Designing a Minibinder for a Bacterial Carrier Domain

How does a small protein grip a surface that mixes oily side chains with acidic ones? Nonpolar groups gain from being buried, while charged groups need water or a suitable partner. That is the problem posed by the helices and loops of this target, a carrier domain-containing protein from the bacterial candidate phyla.

Target sequence: MQRGILKLTNDEVKELLNHFNLENHKDTPLGNKLGSIDLNLSEVEILLSEDEVETIMDEIGIPVGNITMDSLIQKLSNFMMTLRS

Starting binder, 82 residues: NLKKPEIVEVGARVRLEGDKLRVKIAYSDGKVDEALIDDYEEFSKEIVKSLEKEKYELISEILIEGKKGRAYEIMKFKLKKN

A model of the two together, with the target as the first chain:
Amino acid sequence: MQRGILKLTNDEVKELLNHFNLENHKDTPLGNKLGSIDLNLSEVEILLSEDEVETIMDEIGIPVGNITMDSLIQKLSNFMMTLRS
Amino acid sequence: NLKKPEIVEVGARVRLEGDKLRVKIAYSDGKVDEALIDDYEEFSKEIVKSLEKEKYELISEILIEGKKGRAYEIMKFKLKKN
Repeated sequence: MQRGILKLTNDEVKELLNHFNLENHKDTPLGNKLGSIDLNLSEVEILLSEDEVETIMDEIGIPVGNITMDSLIQKLSNFMMTLRS
Repeated sequence: NLKKPEIVEVGARVRLEGDKLRVKIAYSDGKVDEALIDDYEEFSKEIVKSLEKEKYELISEILIEGKKGRAYEIMKFKLKKN
């Protein structure tokens, strides 16, 4: 299972958590990682696998009309391409 | 009052369902749609054609392909000035 570090800005993390249902993922490594993020940091680094990115995509749904979510999705796309290369 | 927006985003989430693909679609104006299809590439092209008939042009596209036929796509369109 390939893993990598995703770097997100504070705003991107807040938008991610605004759309990610932590209750659905309690007691999982991903839910614990996202639920423990220090929101006072200007930049957050998260160790993620491809499966965890897919789970994030499932949870955030179809984020339209939000420039911060567009940025987050672009980073997730670039991250996936890097892992597969 | 219901003026065409300058920017339209279309988000799609694709999952395998039996022998077909379930696609859930959201538009930036709040509309949602769902379809059961055979080929997402052709379906996606039809979305682009539909918006082009409304005088939009595709200006960006993000595609994330997952396992077992899963995909996530976001397309952004801008209203053409003519």

Nothing here is measured: every structure and outcome is a computed prediction. Each variant makes one edit to the current lead, which at first is the starting binder.

1. Problem: Binder Y27, on strand 2, grazes target V64. Which is predicted to bind more tightly, the Y27F variant or the current lead? Solution: Neither; they look equivalent. F27 has no lasting contact, while binder L63 gains a backbone hydrogen bond to target S77. The hydroxyl seems dispensable. The lead stays.

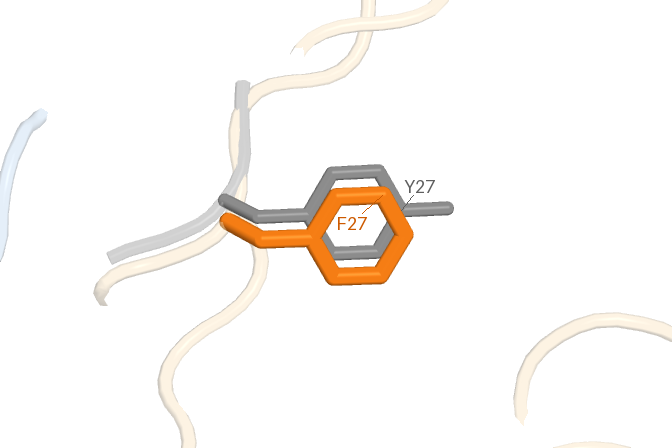
Y27F, with no target residue near enough to draw; close-ups show old side chains in gray, new ones in orange and target residues in blue. Dashes in these pictures mark polar contacts in a single prediction; the discussion ignores those that don't recur across predictions.

2. Problem: Binder R13, on strand 1, hydrogen-bonds to the backbone of target D58. Is R13Q predicted to be harmful or helpful? Solution: Neither, apparently, so R13 stays. Glutamine only brushes target M57, D58, G61 and I62, suggesting that the hydrogen bond matters little.

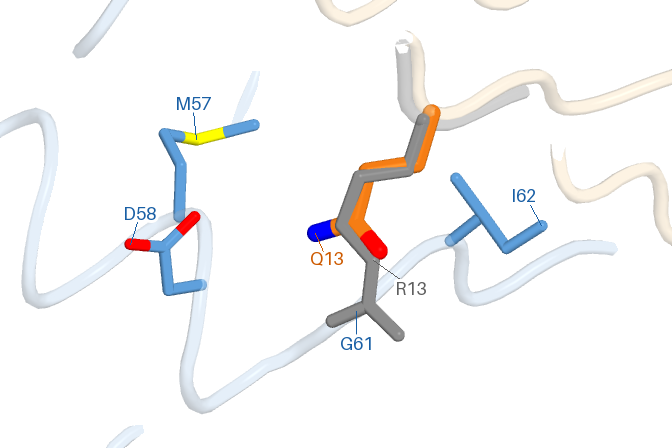
R13Q beside target M57, D58, G61 and I62.

3. Problem: Binder I64, on strand 4, rests against target M57, L76, S77 and M80. Could I64Q give a tighter predicted hold? Solution: No, a far looser one, and the edit is dropped. The variant cannot be placed reliably on the target. A polar amide probably suits this largely oily patch poorly.

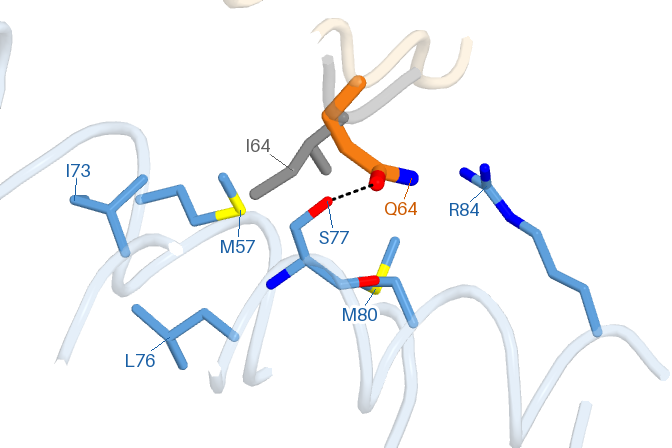
I64Q among target M57, I73, L76, S77, M80 and R84.

4. Problem: I64T puts a smaller, branched residue in place of the same isoleucine. How does predicted affinity change? Solution: It falls, so I64 stays. The binding arrangement is again uncertain. Threonine likely offers too little nonpolar surface for target M57 and L76.

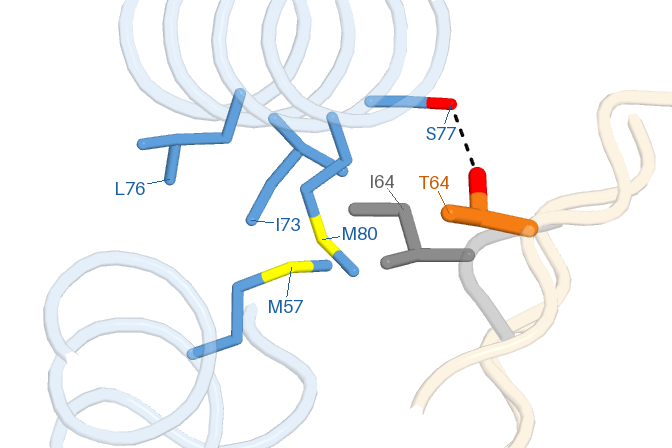
I64T among target M57, I73, L76, S77 and M80.

5. Problem: Binder A26, on strand 2, lies against target I62. Does A26V undermine the current lead's predicted binding? Solution: No, it keeps pace, but is not adopted. Valine skims target I62 and V64, and binder K67 settles against target E54. The added bulk seems to find no useful packing.

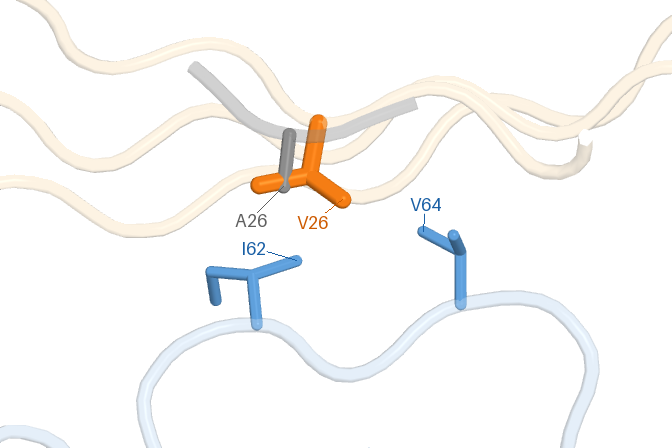
A26V near target I62 and V64.

6. Problem: The binder's own I62, on strand 4, meets target I73 and Q74. Which has the higher predicted affinity, the I62L variant or the current lead? Solution: The lead does, and it stays. The variant has no dependable binding arrangement. Leucine is the same size but branches farther from the backbone, so shape may matter here.

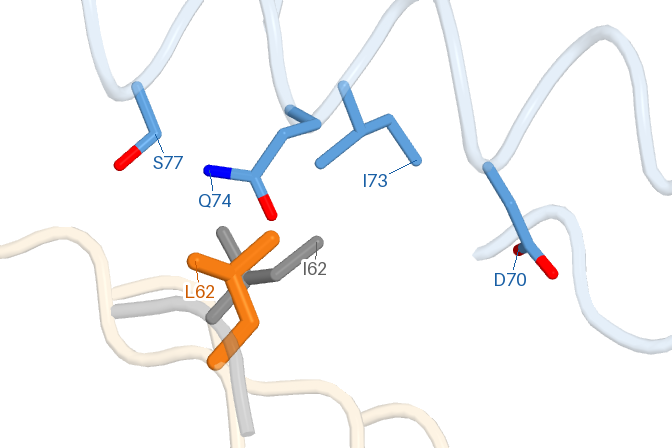
Binder I62L facing target D70, I73, Q74 and S77.

7. Problem: R13E reverses the charge of the binder arginine that bonds to target D58's backbone. Is it predicted to harm or help? Solution: It harms, apparently, and is discarded. The variant's placement is uncertain. Since neutral glutamine is tolerated, repulsion from D58 is a likelier cause than the lost bond.

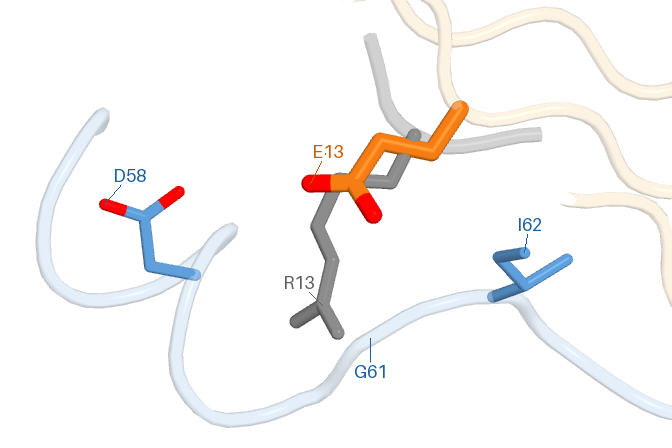
R13E near target D58, G61 and I62.

8. Problem: I64V removes one carbon from the binder side chain touching target M57, L76, S77 and M80. Could it tighten the modelled hold? Solution: No, the hold loosens, and I64 remains. No reliable arrangement emerges. Taken with glutamine and threonine, valine suggests that this patch needs both nonpolar character and isoleucine's reach.

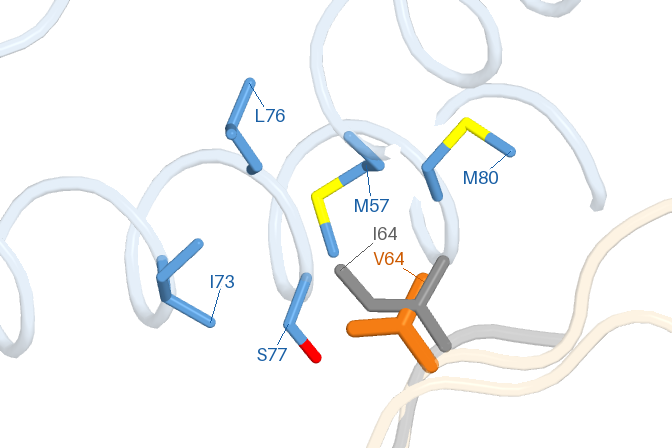
I64V among target M57, I73, L76, S77 and M80.

9. Problem: Binder A12, on strand 1, makes glancing contact with target I62. What does A12M do to predicted affinity? Solution: It holds steady, and the lead is unchanged. Methionine also just grazes I62, while binder K67 rests on target E54. The longer chain apparently buries little more of the target.

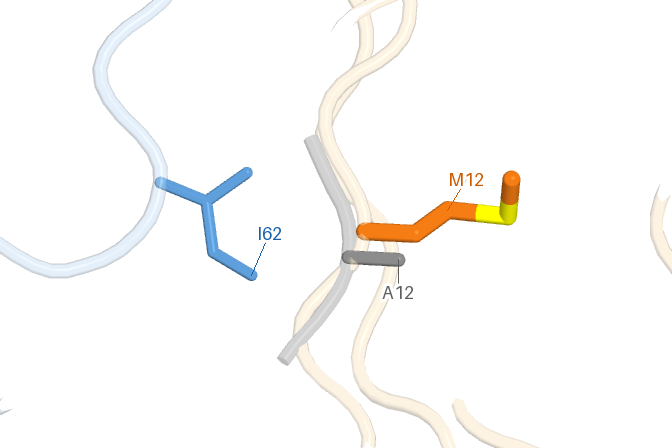
A12M near target I62.

10. Problem: Binder E9, on strand 1, touches target V64 and hydrogen-bonds to the G65 backbone, but lies near the like-charged D70. Does E9Q undermine predicted binding? Solution: No, it keeps pace, and E9 stays. Glutamine only brushes target G65 and D70. Relief from repulsion may offset the lost contacts.

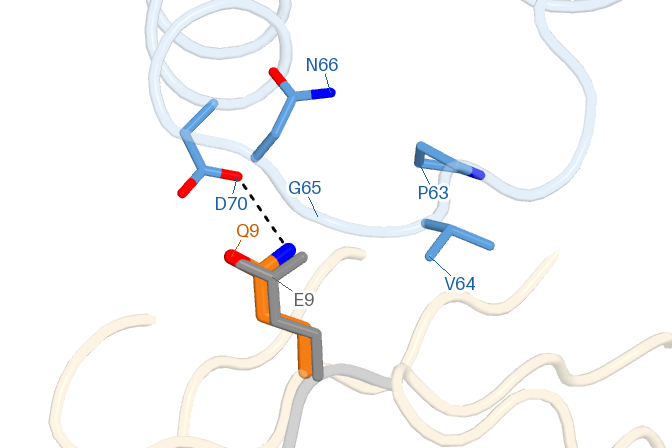
E9Q beside target P63, V64, G65, N66 and D70.

11. Problem: Binder Y72, on strand 5, leans on target M57 and D58 and hydrogen-bonds to the latter. Which is predicted to bind more tightly, the Y72W variant or the current lead? Solution: The variant, which becomes the lead. Tryptophan lies across target E54, M57 and I62, and binder L63 gains a backbone hydrogen bond to target S77. The broader ring probably buries enough surface to outweigh losing the D58 bond.

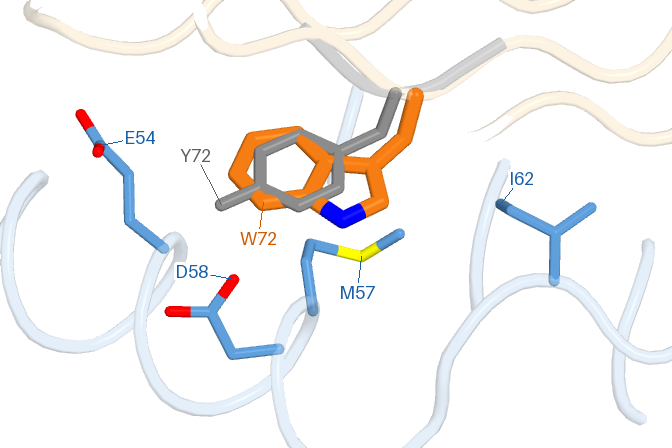
Y72W against target E54, M57, D58 and I62.

12. Problem: Binder K31, on strand 3, has no persistent contact with the target. Is K31R predicted to be harmful or helpful? Solution: Helpful, apparently, and it joins W72 in the lead. Arginine makes no steady contact either, so the contacts leave this gain unexplained.

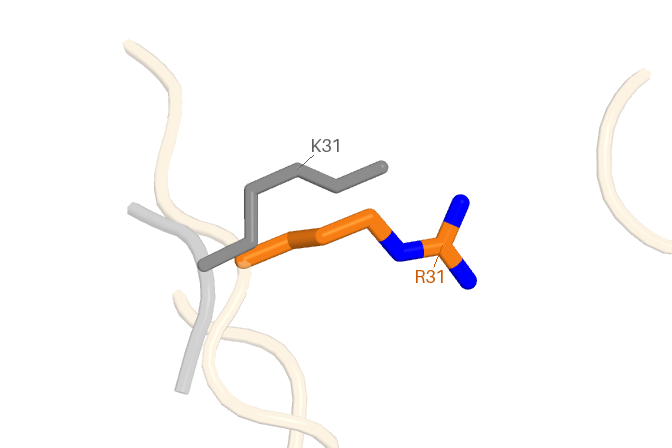
K31R, with no target residue near enough to draw.

13. Problem: Binder A12 still grazes target I62. Could A12M tighten the predicted hold now that W72 and R31 are present? Solution: No, the hold stays similar, and alanine remains. Methionine again only skims I62, suggesting that this position is peripheral.

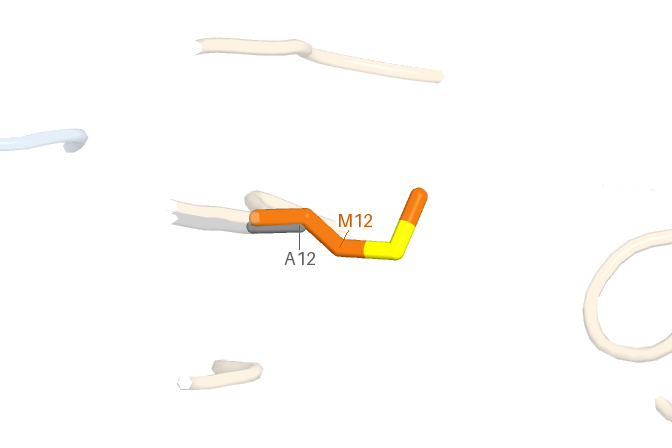
A12M in the updated binder, with no target residue near enough to draw.

14. Problem: Binder R70, on strand 5, forms salt bridges with target E54 and D58. How does R70T change predicted affinity? Solution: It falls, so R70 stays. Threonine has no lasting target contact, presumably being too short and lacking the charge to pair with these acids.

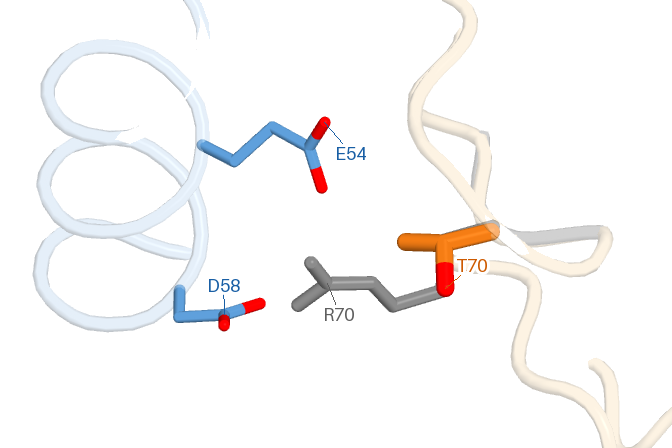
R70T facing target E54 and D58.

15. Problem: R70K puts lysine in place of the arginine bridging target E54 and D58. Does it undermine predicted binding? Solution: No, it keeps pace, though R70 is retained. Lysine pairs only with D58. Binder K67 gains packing on target E54 and W72 on D58, while binder I62 loses touch with target I73. A long, positive side chain seems to be what counts.

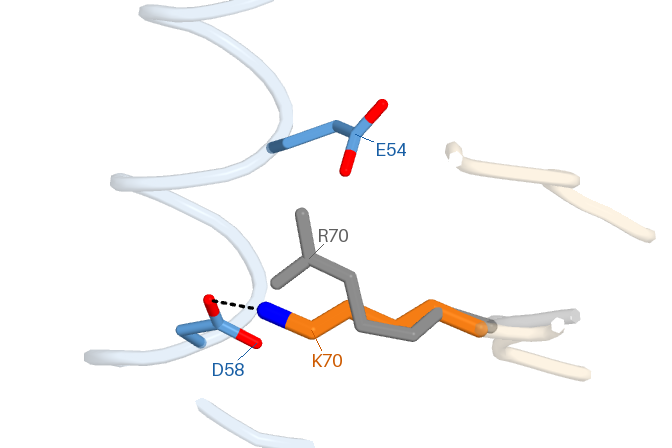
R70K facing target E54 and D58.

16. Problem: In the current lead, binder I74, on strand 5, contacts target I62 and I73. Which is predicted to bind more tightly, the I74L variant or the lead? Solution: The variant, so L74 is carried forward. Leucine rests on target I62 and D70. Binder W72 gains packing on target D58 and a hydrogen bond to the M57 backbone, while binder L63 loses its bond to target S77. The altered branching may let the nearby tryptophan seat better.

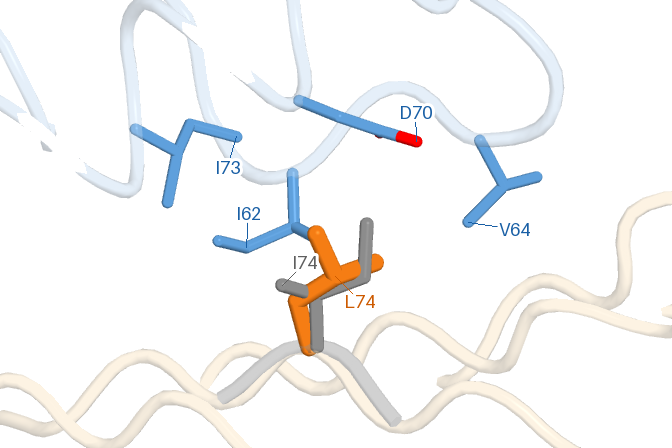
I74L among target I62, V64, D70 and I73.

17. Problem: Binder E65, on strand 4, makes a backbone hydrogen bond to target R84. Is E65D predicted to harm or help? Solution: Neither, apparently, and E65 stays. The bond persists, plausibly because a main-chain contact depends little on side-chain length.

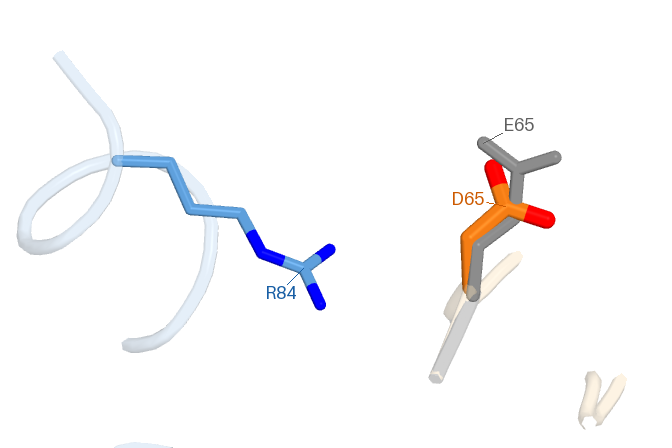
E65D beside target R84.

18. Problem: Binder E73, on strand 5, lightly touches target I62. Could E73V give a tighter predicted hold? Solution: No, the hold stays similar, and the edit is left out. Valine's contact is equally faint, while binder R13 regains its hydrogen bond to target D58's backbone. This side chain probably adds little to the interface.

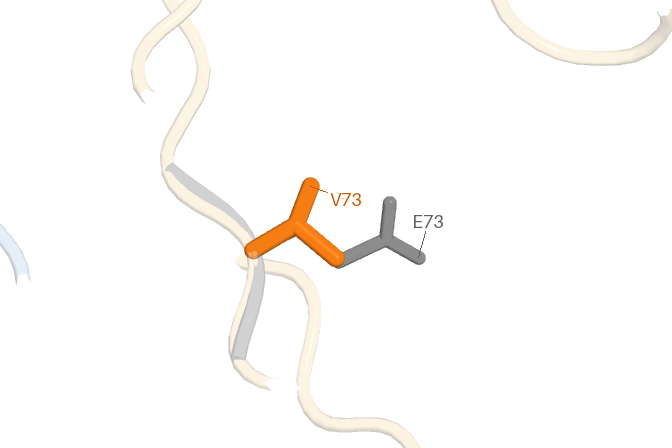
E73V, with no target residue near enough to draw.

The best design combines Y72W, K31R and I74L. It is predicted to bind far better than the starting binder, and its interface is modelled with confidence.

Final sequence: NLKKPEIVEVGARVRLEGDKLRVKIAYSDGRVDEALIDDYEEFSKEIVKSLEKEKYELISEILIEGKKGRAWELMKFKLKKN

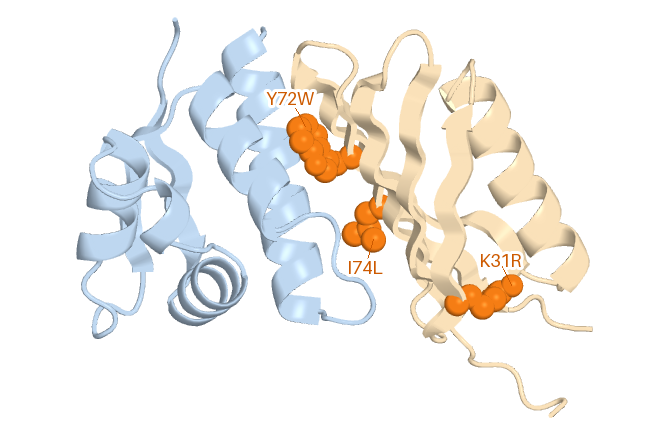
The final complex, with the target in pale blue, the binder in pale orange and the changed side chains as orange spheres.

What does this target want? The predictions favor a well-fitted nonpolar core on binder strands 4 and 5: isoleucine at 62 against target I73 and Q74, isoleucine at 64 against M57, L76 and S77, tryptophan at 72 across E54, M57, D58 and I62, and leucine at 74 against I62 and D70.

Around that core, they favor arginine or lysine at binder position 70, facing target E54 and D58. Binder K67 and K76 also pair with target D51 and D70, respectively, though neither is tested by an edit. Arginine is preferred at binder position 31, for reasons the contacts do not reveal.

The edits tried at binder positions 9, 12, 26, 27, 65 and 73 make little predicted difference. The changes to avoid, according to the predictions, are a smaller or polar residue at binder position 64, leucine at 62, a negative charge at 13 and a short, neutral side chain at 70.